# Mutational analysis of a nanobody designed against WD repeat domain 19

The target was WD repeat domain 19, with the sequence: TKQKSWSGSCLQYKWQKTVGNYLAVAGPDNFVQIFDRHGQKVNELNLPGICLSLDWDEDGDILAVIAEKSSSIYLWDANVNKISQLDSGMR

The starting nanobody, numbered sequentially along its chain, was: QLQLVESGGGLVQAGGSLRLSCTASGSTSGMGWFRQGPGKEREFVAYIFTSSGSAYYADSVKGRFTISRDNAKNTLYLQMNSLKSEDTAVYYCAATYRSGGELVEVWGKGTRVTVSS

Predicted starting complex, target first:
């Protein structure tokens, strides 16, 4: 399956606080893409709906993302490049 | 392991207010509230980063609920105003913290809020 291309609409973007090494970008699709300072994509979050809000923790260690149709908050851990959800109460 | 203890639940009339508390036994990177109403799945309510205080809310509670923290006491609050019957739920405190370099999550046992007409 071809990867969905981000084709020029940017609804929100946020630079990593404090450290400034990463840019998180949300478009009208159901992805949040994370780029390094050279423009290379280092990860992306697949969301169940459009990104409603995203921002970085003050130290820049964690990106939090809220999406439509989600019962959880999505987290990207910049220190280990891992995605997780705060939703362990589901079933 | 980090422990979370919620309090402040109770019975309140529609239009009323209630404040929930959650005390963590140690440091967190962020804390939040989720809720599970009768016959429903658990849903996100609000989340706050511990260091920055940046807060996020579900659309259904924006403008009515305020999440905050007292960092000195490791205590999370949820101020709930203009309560509606659909806010009736068990409210769960949740936290994220680092253990061994990884971000992990922990949940409280919940506190019950009943909003009557």
């Amino acid at each position: 399956t071809k990867q969905k291309s981000w084709s020029g609409s940017c609804l929100q973007y946020k630079w990593q606080k404090t450290v400034g090494n990463y840019l998180a970008v949300a478009g009208p699709d159901n992805f949040v893409q994370i780029f390094d300072r050279h423009g290379q994509k280092v990860n992306e979050l697949n969301l169940p709906g459009i990104c409603l809000s995203l921002d970085w923790d003050e130290d820049g260690d964690i990106l939090a993302v809220i999406a439509e149709k989600s019962s959880s908050i999505y987290l990207w851990d910049a220190n280990v490049n891992k995605i997780s959800q705060l939703d362990s109460g589901m079933r | 392991q980090l422990q979370l203890v919620e309090s402040g639940g109770g019975l309140v009339q529609a239009g009323g207010s209630l404040r929930l508390s959650c005390t963590a036994s140690g440091s967190t990177s962020g804390m939040g509230w989720f809720r599970q109403g009768p016959g429903k799945e658990r849903e996100f309510v609000a989340y706050i980063f511990t260091s920055s205080g940046s807060a996020y809310y579900a659309d259904s509670v924006k403008g009515r609920f305020t999440i905050s923290r007292d960092n000195a006491k490791n205590t999370l609050y949820l101020q709930m105003n203009s309560l509606k019957s659909e806010d009736t739920a068990v409210y769960y405190c949740a936290a994220t913290y680092r253990s061994g370099g990884e971000l992990v999550e922990v949940w409280g046992k919940g506190t019950r809020v009943t909003v009557s007409s």

All structures and binding outcomes were computed, and none was tested experimentally.

## Trial 1: Y56V

Y56V was predicted to improve binding and was adopted into the parent sequence. The smaller valine kept the tyrosine's contact with target Ile66, while binder Leu103 exchanged target Leu75 for Asp77. These contacts did not clearly explain the gain.

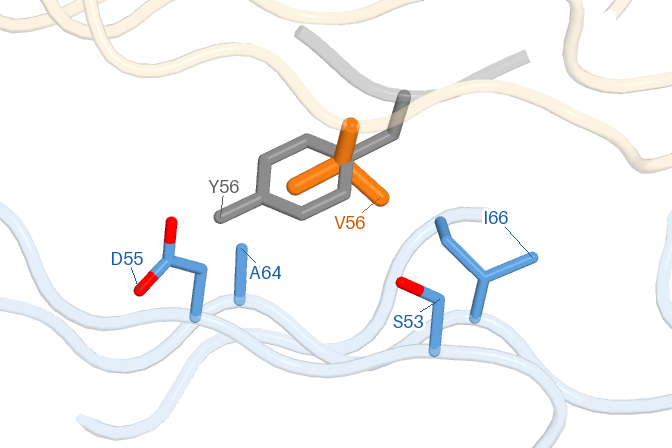
Y56V, with the old side chain in gray, the new one in orange, and target Ser53, Asp55, Ala64 and Ile66 in blue. The close-ups each come from a single predicted structure, whose polar contacts are dashed; the description keeps to bonds found in a majority of the models.

## Trial 2: S52N

S52N left predicted affinity essentially unchanged and was not kept. Serine had hydrogen-bonded to the backbone of target Glu58, whereas asparagine bonded to that of Trp56 and lay against the Asp57–Glu58 loop, apparently an even exchange.

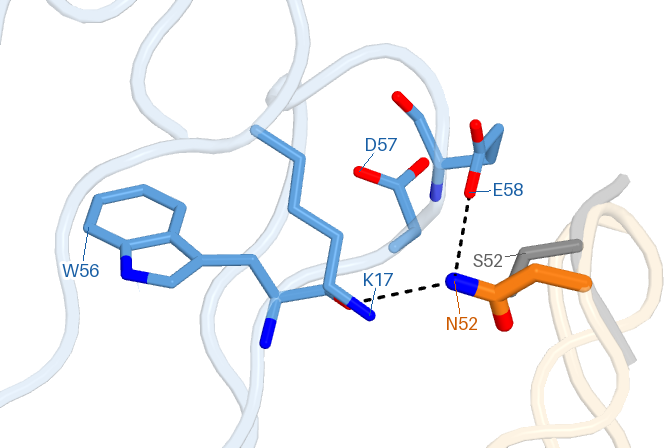
S52N beside target Lys17, Trp56, Asp57 and Glu58.

## Trial 3: S29Y, F49R and V56Q

Together, S29Y, F49R and V56Q were predicted to impair binding severely and were discarded. The variant could not be placed reliably on the target. Binder Phe49 had covered target Trp56, Ile62 and Ala64, and binder Val56 had met target Ile66. Charged or polar replacements may have suited this hydrophobic surface poorly, although no mutation was isolated.

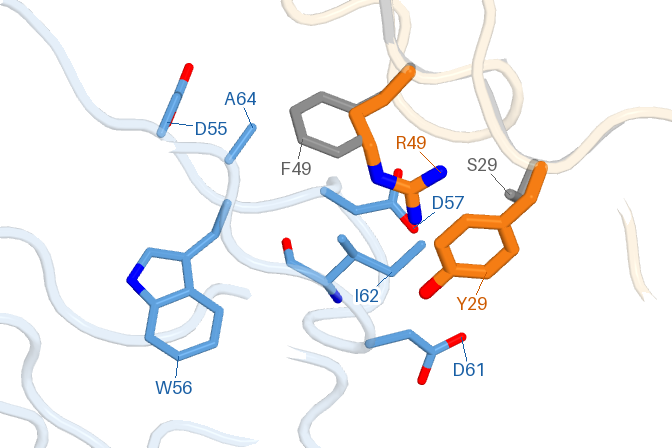
F49R and S29Y superimposed on the parent pose, near target Trp56, Asp57, Ile62 and Ala64.

## Trial 4: S52G and E105T

With S52G and E105T, the modelled interface held roughly steady, and the parent sequence was retained. Glycine gave up the hydrogen bond to target Glu58. Threonine preserved contact with target Leu86 and removed a negative charge near Asp87. The effects may have been small or may have cancelled.

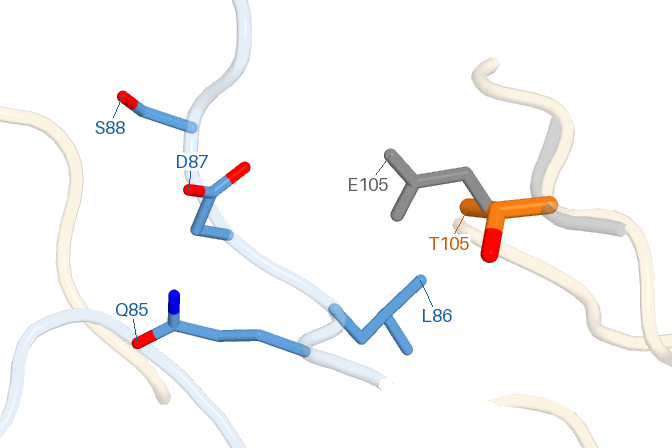
E105T alongside target Gln85, Leu86, Asp87 and Ser88.

## Trial 5: F49Y and V56F

Predicted affinity was much higher with F49Y and V56F, and both entered the parent sequence. Binder Tyr49 retained the phenylalanine's packing and added hydrogen bonds to the backbone of target Asp55, Ile62 and Ala64. Where valine had reached only target Ile66, binder Phe56 also spanned target Ser53, Leu54, Asp55, Ala64 and Ile73. Binder Phe44 gained a main-chain hydrogen bond with target Ser71 and contact with Ser72.

The new hydroxyl probably anchored one ring while the other covered more of the target's strands, but their contributions could not be separated.

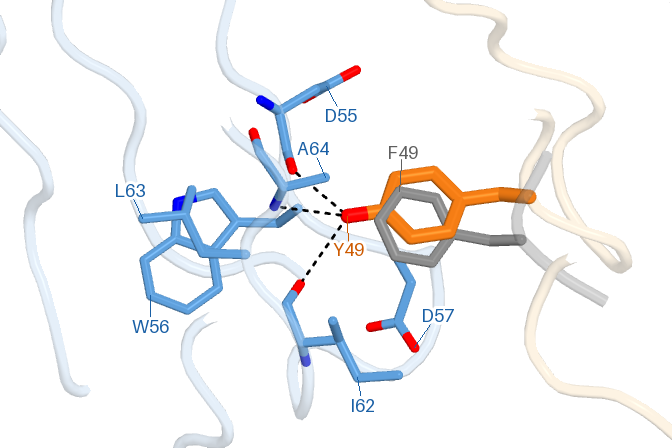
F49Y among target Asp55, Trp56, Asp57, Ile62 and Ala64.

## Trial 6: L103Y and E105Y

The variant carrying L103Y and E105Y was expected to be a far weaker binder and was dropped. No dependable binding arrangement emerged. Binder Leu103 had rested against target Ile62 and Leu75, and binder Glu105 against target Leu86, so one or both rings may have been too bulky for these sites.

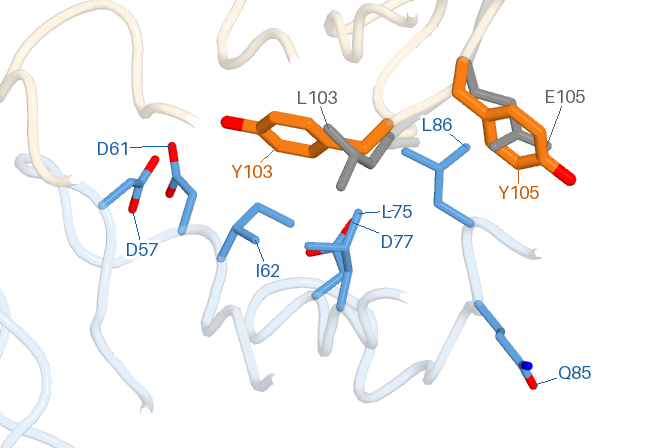
L103Y and E105Y with target Ile62, Leu75, Asp77 and Leu86.

## Trial 7: R98Y and E105D

R98Y with E105D sharply lowered predicted affinity, so neither was kept. The variant's position on the target was uncertain. Tyrosine could not reproduce the salt bridge from binder Arg98 to target Asp77, and the new aspartate offered target Leu86 less nonpolar surface than glutamate. Either could have contributed.

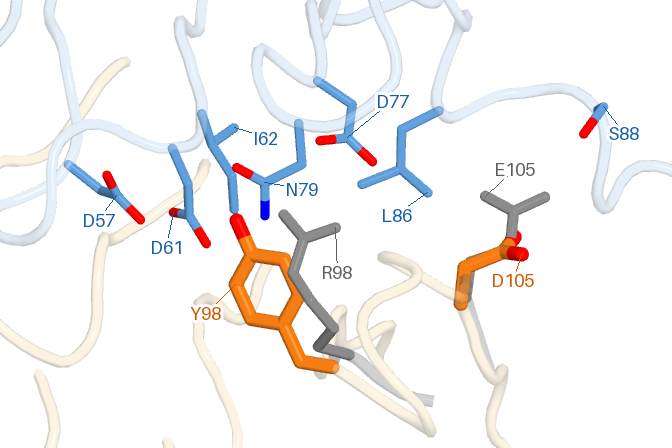
R98Y and E105D overlaid on the parent pose, with target Asp77, Asn79 and Leu86.

## Trial 8: S29I, T96N and E105S

The modelled interface improved with S29I, T96N and E105S, and this variant became the parent sequence. Binder Ser105 stayed against target Leu86 and added a hydrogen bond to its backbone. Binder Asn96 met that leucine more lightly than threonine had, and binder Ile29 only grazed target Asp57 and Ile62. Binder Tyr49 gained a bond to the backbone of target Asp57 but lost packing against Ile62. The added hydrogen bonds were a plausible cause, though no single mutation could be credited.

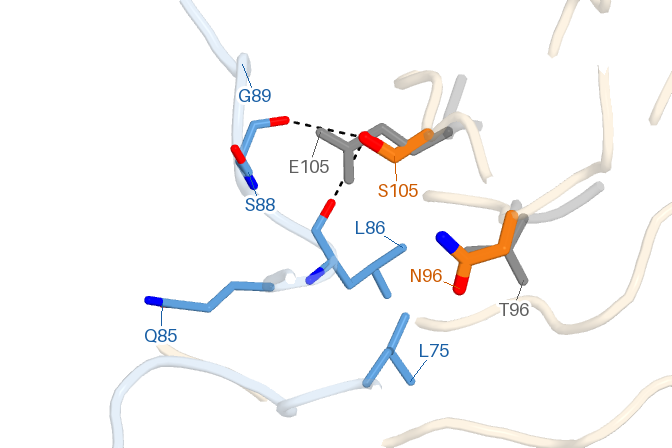
E105S and T96N near target Leu75, Gln85, Leu86 and Ser88.

## Trial 9: S51T, F56L and A94V

Combining S51T, F56L and A94V was predicted to impair binding greatly, and the parent sequence stood. Binder Leu56 lost the ring's contacts with target Leu54, Asp55 and Ile73. Binder Val94 still met target Leu86, while binder Thr51 had no consistent partner. Reduced coverage of the strands was a likely, but not isolated, cause.

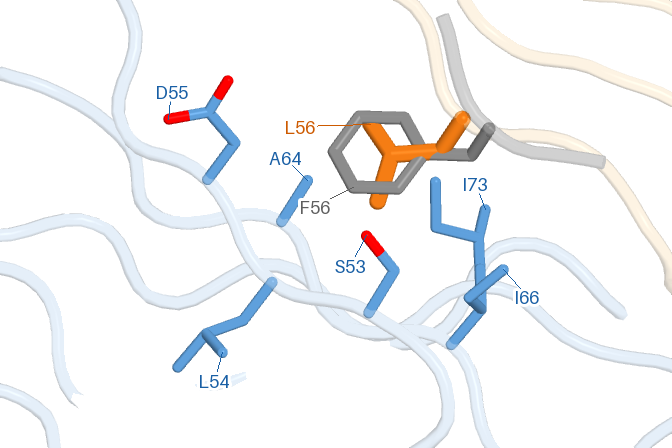
F56L facing target Ser53, Leu54, Asp55, Ala64, Ile66 and Ile73.

## Trial 10: Y49N and R98H

A much weaker binder was expected from Y49N and R98H, which were set aside. The complex could not be modelled with confidence. Asparagine probably lacked the reach and surface that let tyrosine engage target Asp55–Asp57 and Ala64, and the mostly neutral histidine was unlikely to sustain the salt bridge with target Asp77.

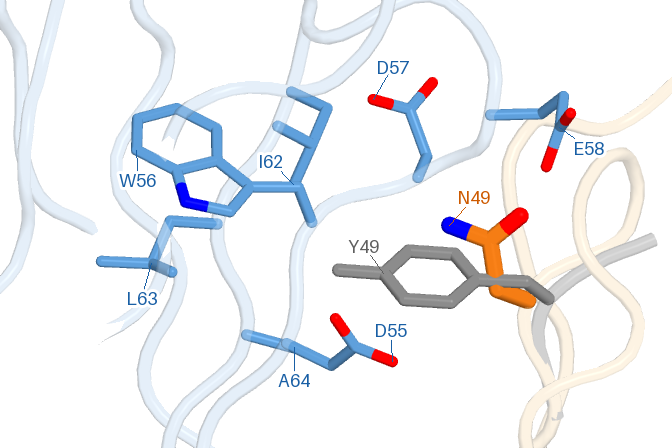
Y49N superimposed on the parent pose, with target Asp55, Trp56, Asp57, Ile62 and Ala64.

## Trial 11: Y49N and A95Y

Pairing Y49N with A95Y gave far lower predicted affinity, and the pair was rejected. Again no reliable orientation was found. The shared mutation pointed toward the loss of binder Tyr49, although a ring in place of binder Ala95, which had only brushed target Leu86, may also have been disruptive.

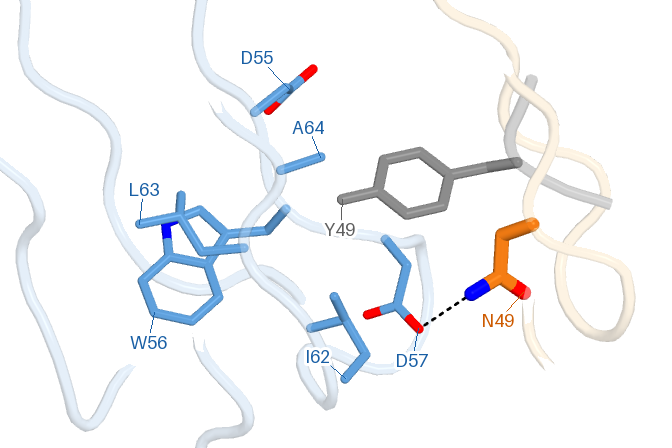
Y49N beside target Asp55, Trp56, Asp57, Ile62 and Ala64.

## Trial 12: S54G and N96V

The modelled interface deteriorated markedly with S54G and N96V, and neither was retained. Glycine lost the serine's faint contacts with target Lys17 and Asp55. Valine sat more closely against target Leu75 and Leu86 than asparagine had, but binder Phe44 lost its hold on the target's Ser71–Ile73 loop. Closer local packing may have come at the expense of that loop.

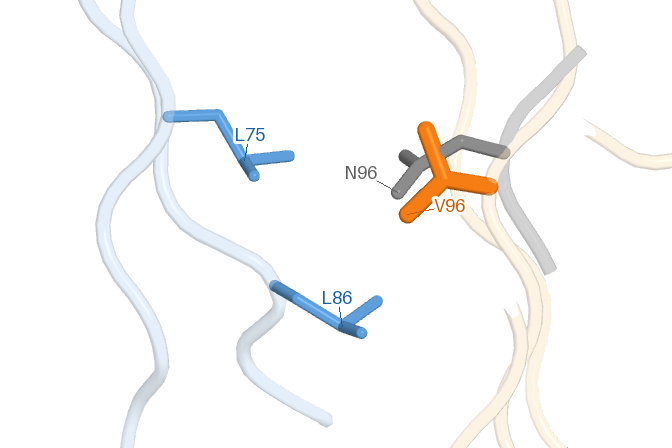
N96V with target Leu75 and Leu86.

## Trial 13: Y47R, F56Y and E102D

Y47R, F56Y and E102D were together predicted to weaken binding substantially and were not carried forward. With no trustworthy model of the complex, the cause remained uncertain. Arginine put a charge where binder Tyr47 had covered target Ile73 and Leu86, and F56Y added a hydroxyl at a largely nonpolar site. Binder Glu102 had made only marginal contact with target Lys82.

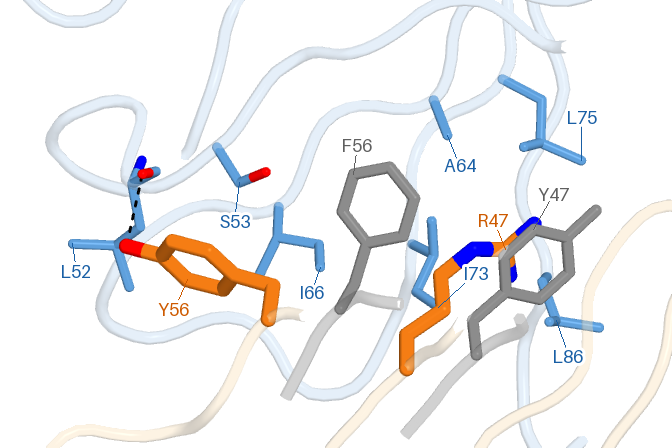
Y47R and F56Y near target Ala64, Ile66, Ile73 and Leu86.

## Trial 14: N96Y

N96Y alone made predicted affinity much lower and was discarded. Tyrosine pressed against target Leu75 and Leu86, which asparagine had merely skimmed, while binder Phe44 lost its bond to target Ser71 and its contact with Ser72. The resemblance to the valine variant suggested that added hydrophobic packing here disturbed the nanobody's fit elsewhere.

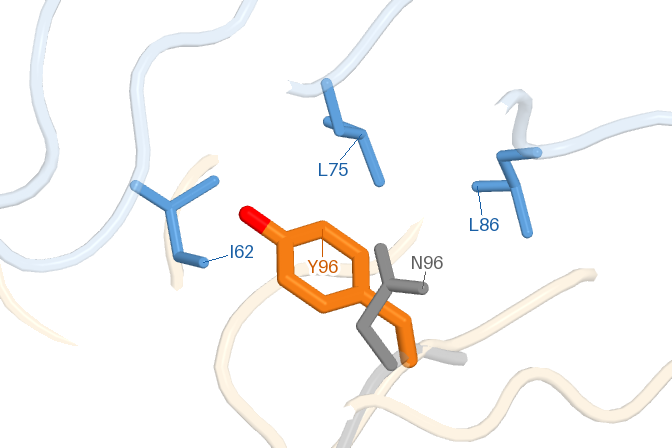
N96Y beside target Ile62, Leu75 and Leu86.

## Trial 15: Y49R

The Y49R variant was expected to bind far more weakly, leaving the parent sequence in place. It adopted no well-defined position on the target. Although target Asp55 and Asp57 lay nearby, a positive charge did not substitute for tyrosine, implying that ring packing and hydrogen bonds to the backbone mattered more.

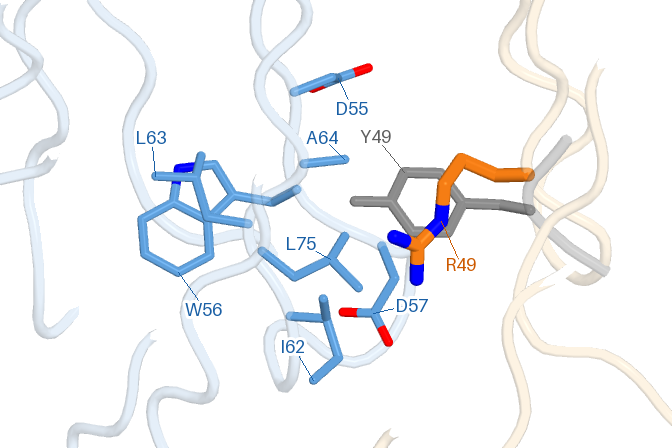
Y49R among target Asp55, Trp56, Asp57, Ile62 and Ala64.

## Trial 16: A95V

A95V was predicted to impair binding and was not adopted. Like alanine, valine scarcely reached target Leu86. However, binder Phe44 and Tyr49 lost hydrogen bonds to target Ser71 and Asp57, respectively, and binder Phe34 lost contact with target Asp87. The branched side chain therefore probably acted indirectly.

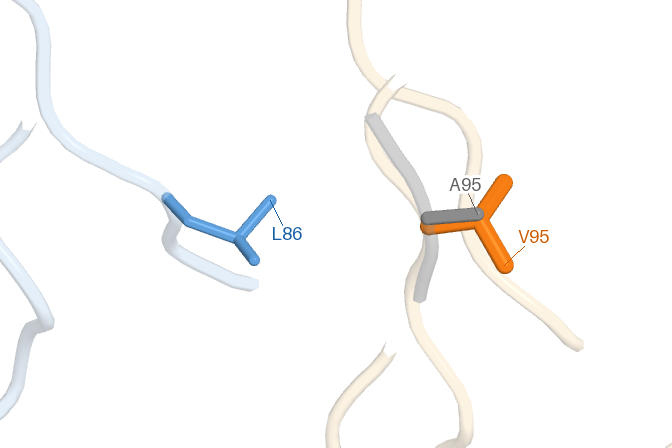
A95V near target Leu86.

## Trial 17: A94G

With A94G, the modelled interface deteriorated greatly, and the mutation was rejected. Removing the methyl group abolished this position's contact with target Leu86, and binder Phe44 again lost its interactions with target Ser71 and Ser72. A packing gap or a more flexible backbone could have been responsible.

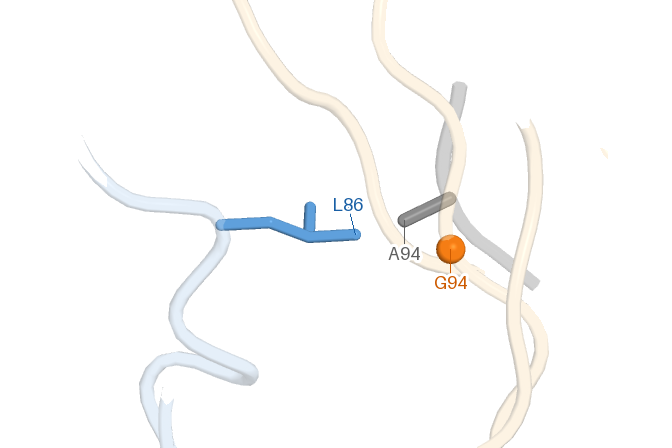
A94G next to target Leu86.

## The design carrying S29I, F49Y, Y56F, T96N and E105S

The best design overall came from trial 8 and was expected to be a far stronger binder than the starting nanobody, with a confidently modelled interface.

Its sequence was: QLQLVESGGGLVQAGGSLRLSCTASGSTIGMGWFRQGPGKEREFVAYIYTSSGSAFYADSVKGRFTISRDNAKNTLYLQMNSLKSEDTAVYYCAANYRSGGELVSVWGKGTRVTVSS

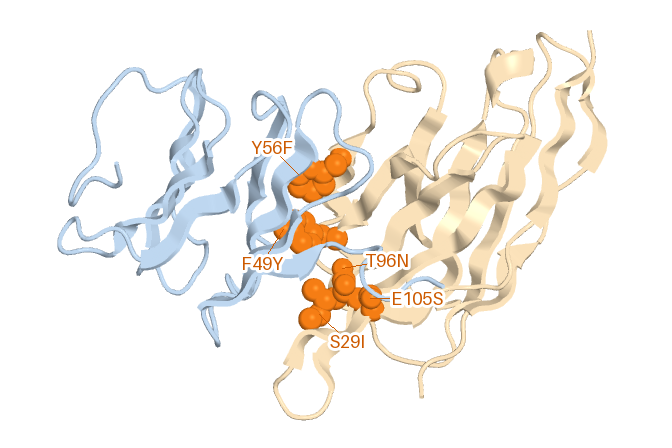
The final complex, with the target in pale blue, the binder in pale orange and side chains that differ from the start as orange spheres.

The predictions favored aromatic side chains over the target's strands. Binder position 49 was best served by tyrosine, which combined packing with hydrogen bonds to the backbone of target Asp55, Asp57, Ile62 and Ala64. At binder position 56, phenylalanine gave broad coverage around target Ala64, Ile66 and Ile73, although its effect was never isolated.

Around target Leu86, the favored arrangement used binder Phe34 and Tyr47, the methyl group of Ala94, and a small hydrogen-bonding serine at position 105. Binder Phe44 held the target's Ser71–Ile73 loop, binder Leu103 covered target Ile62 and Leu75, and binder Arg98 paired with target Asp77. Binder Arg42, Tyr92 and Trp107 met target Met90 but were never varied, and binder position 52 tolerated both substitutions tried.

The predictions argued against arginine at binder position 49, glycine at 94, valine at 95 and tyrosine at 96, where a polar asparagine in light contact was preferred. Less directly, they disfavored replacing the hydrophobic contacts at 47 and 56 with charged or polar groups, enlarging 103, or removing the charge at 98.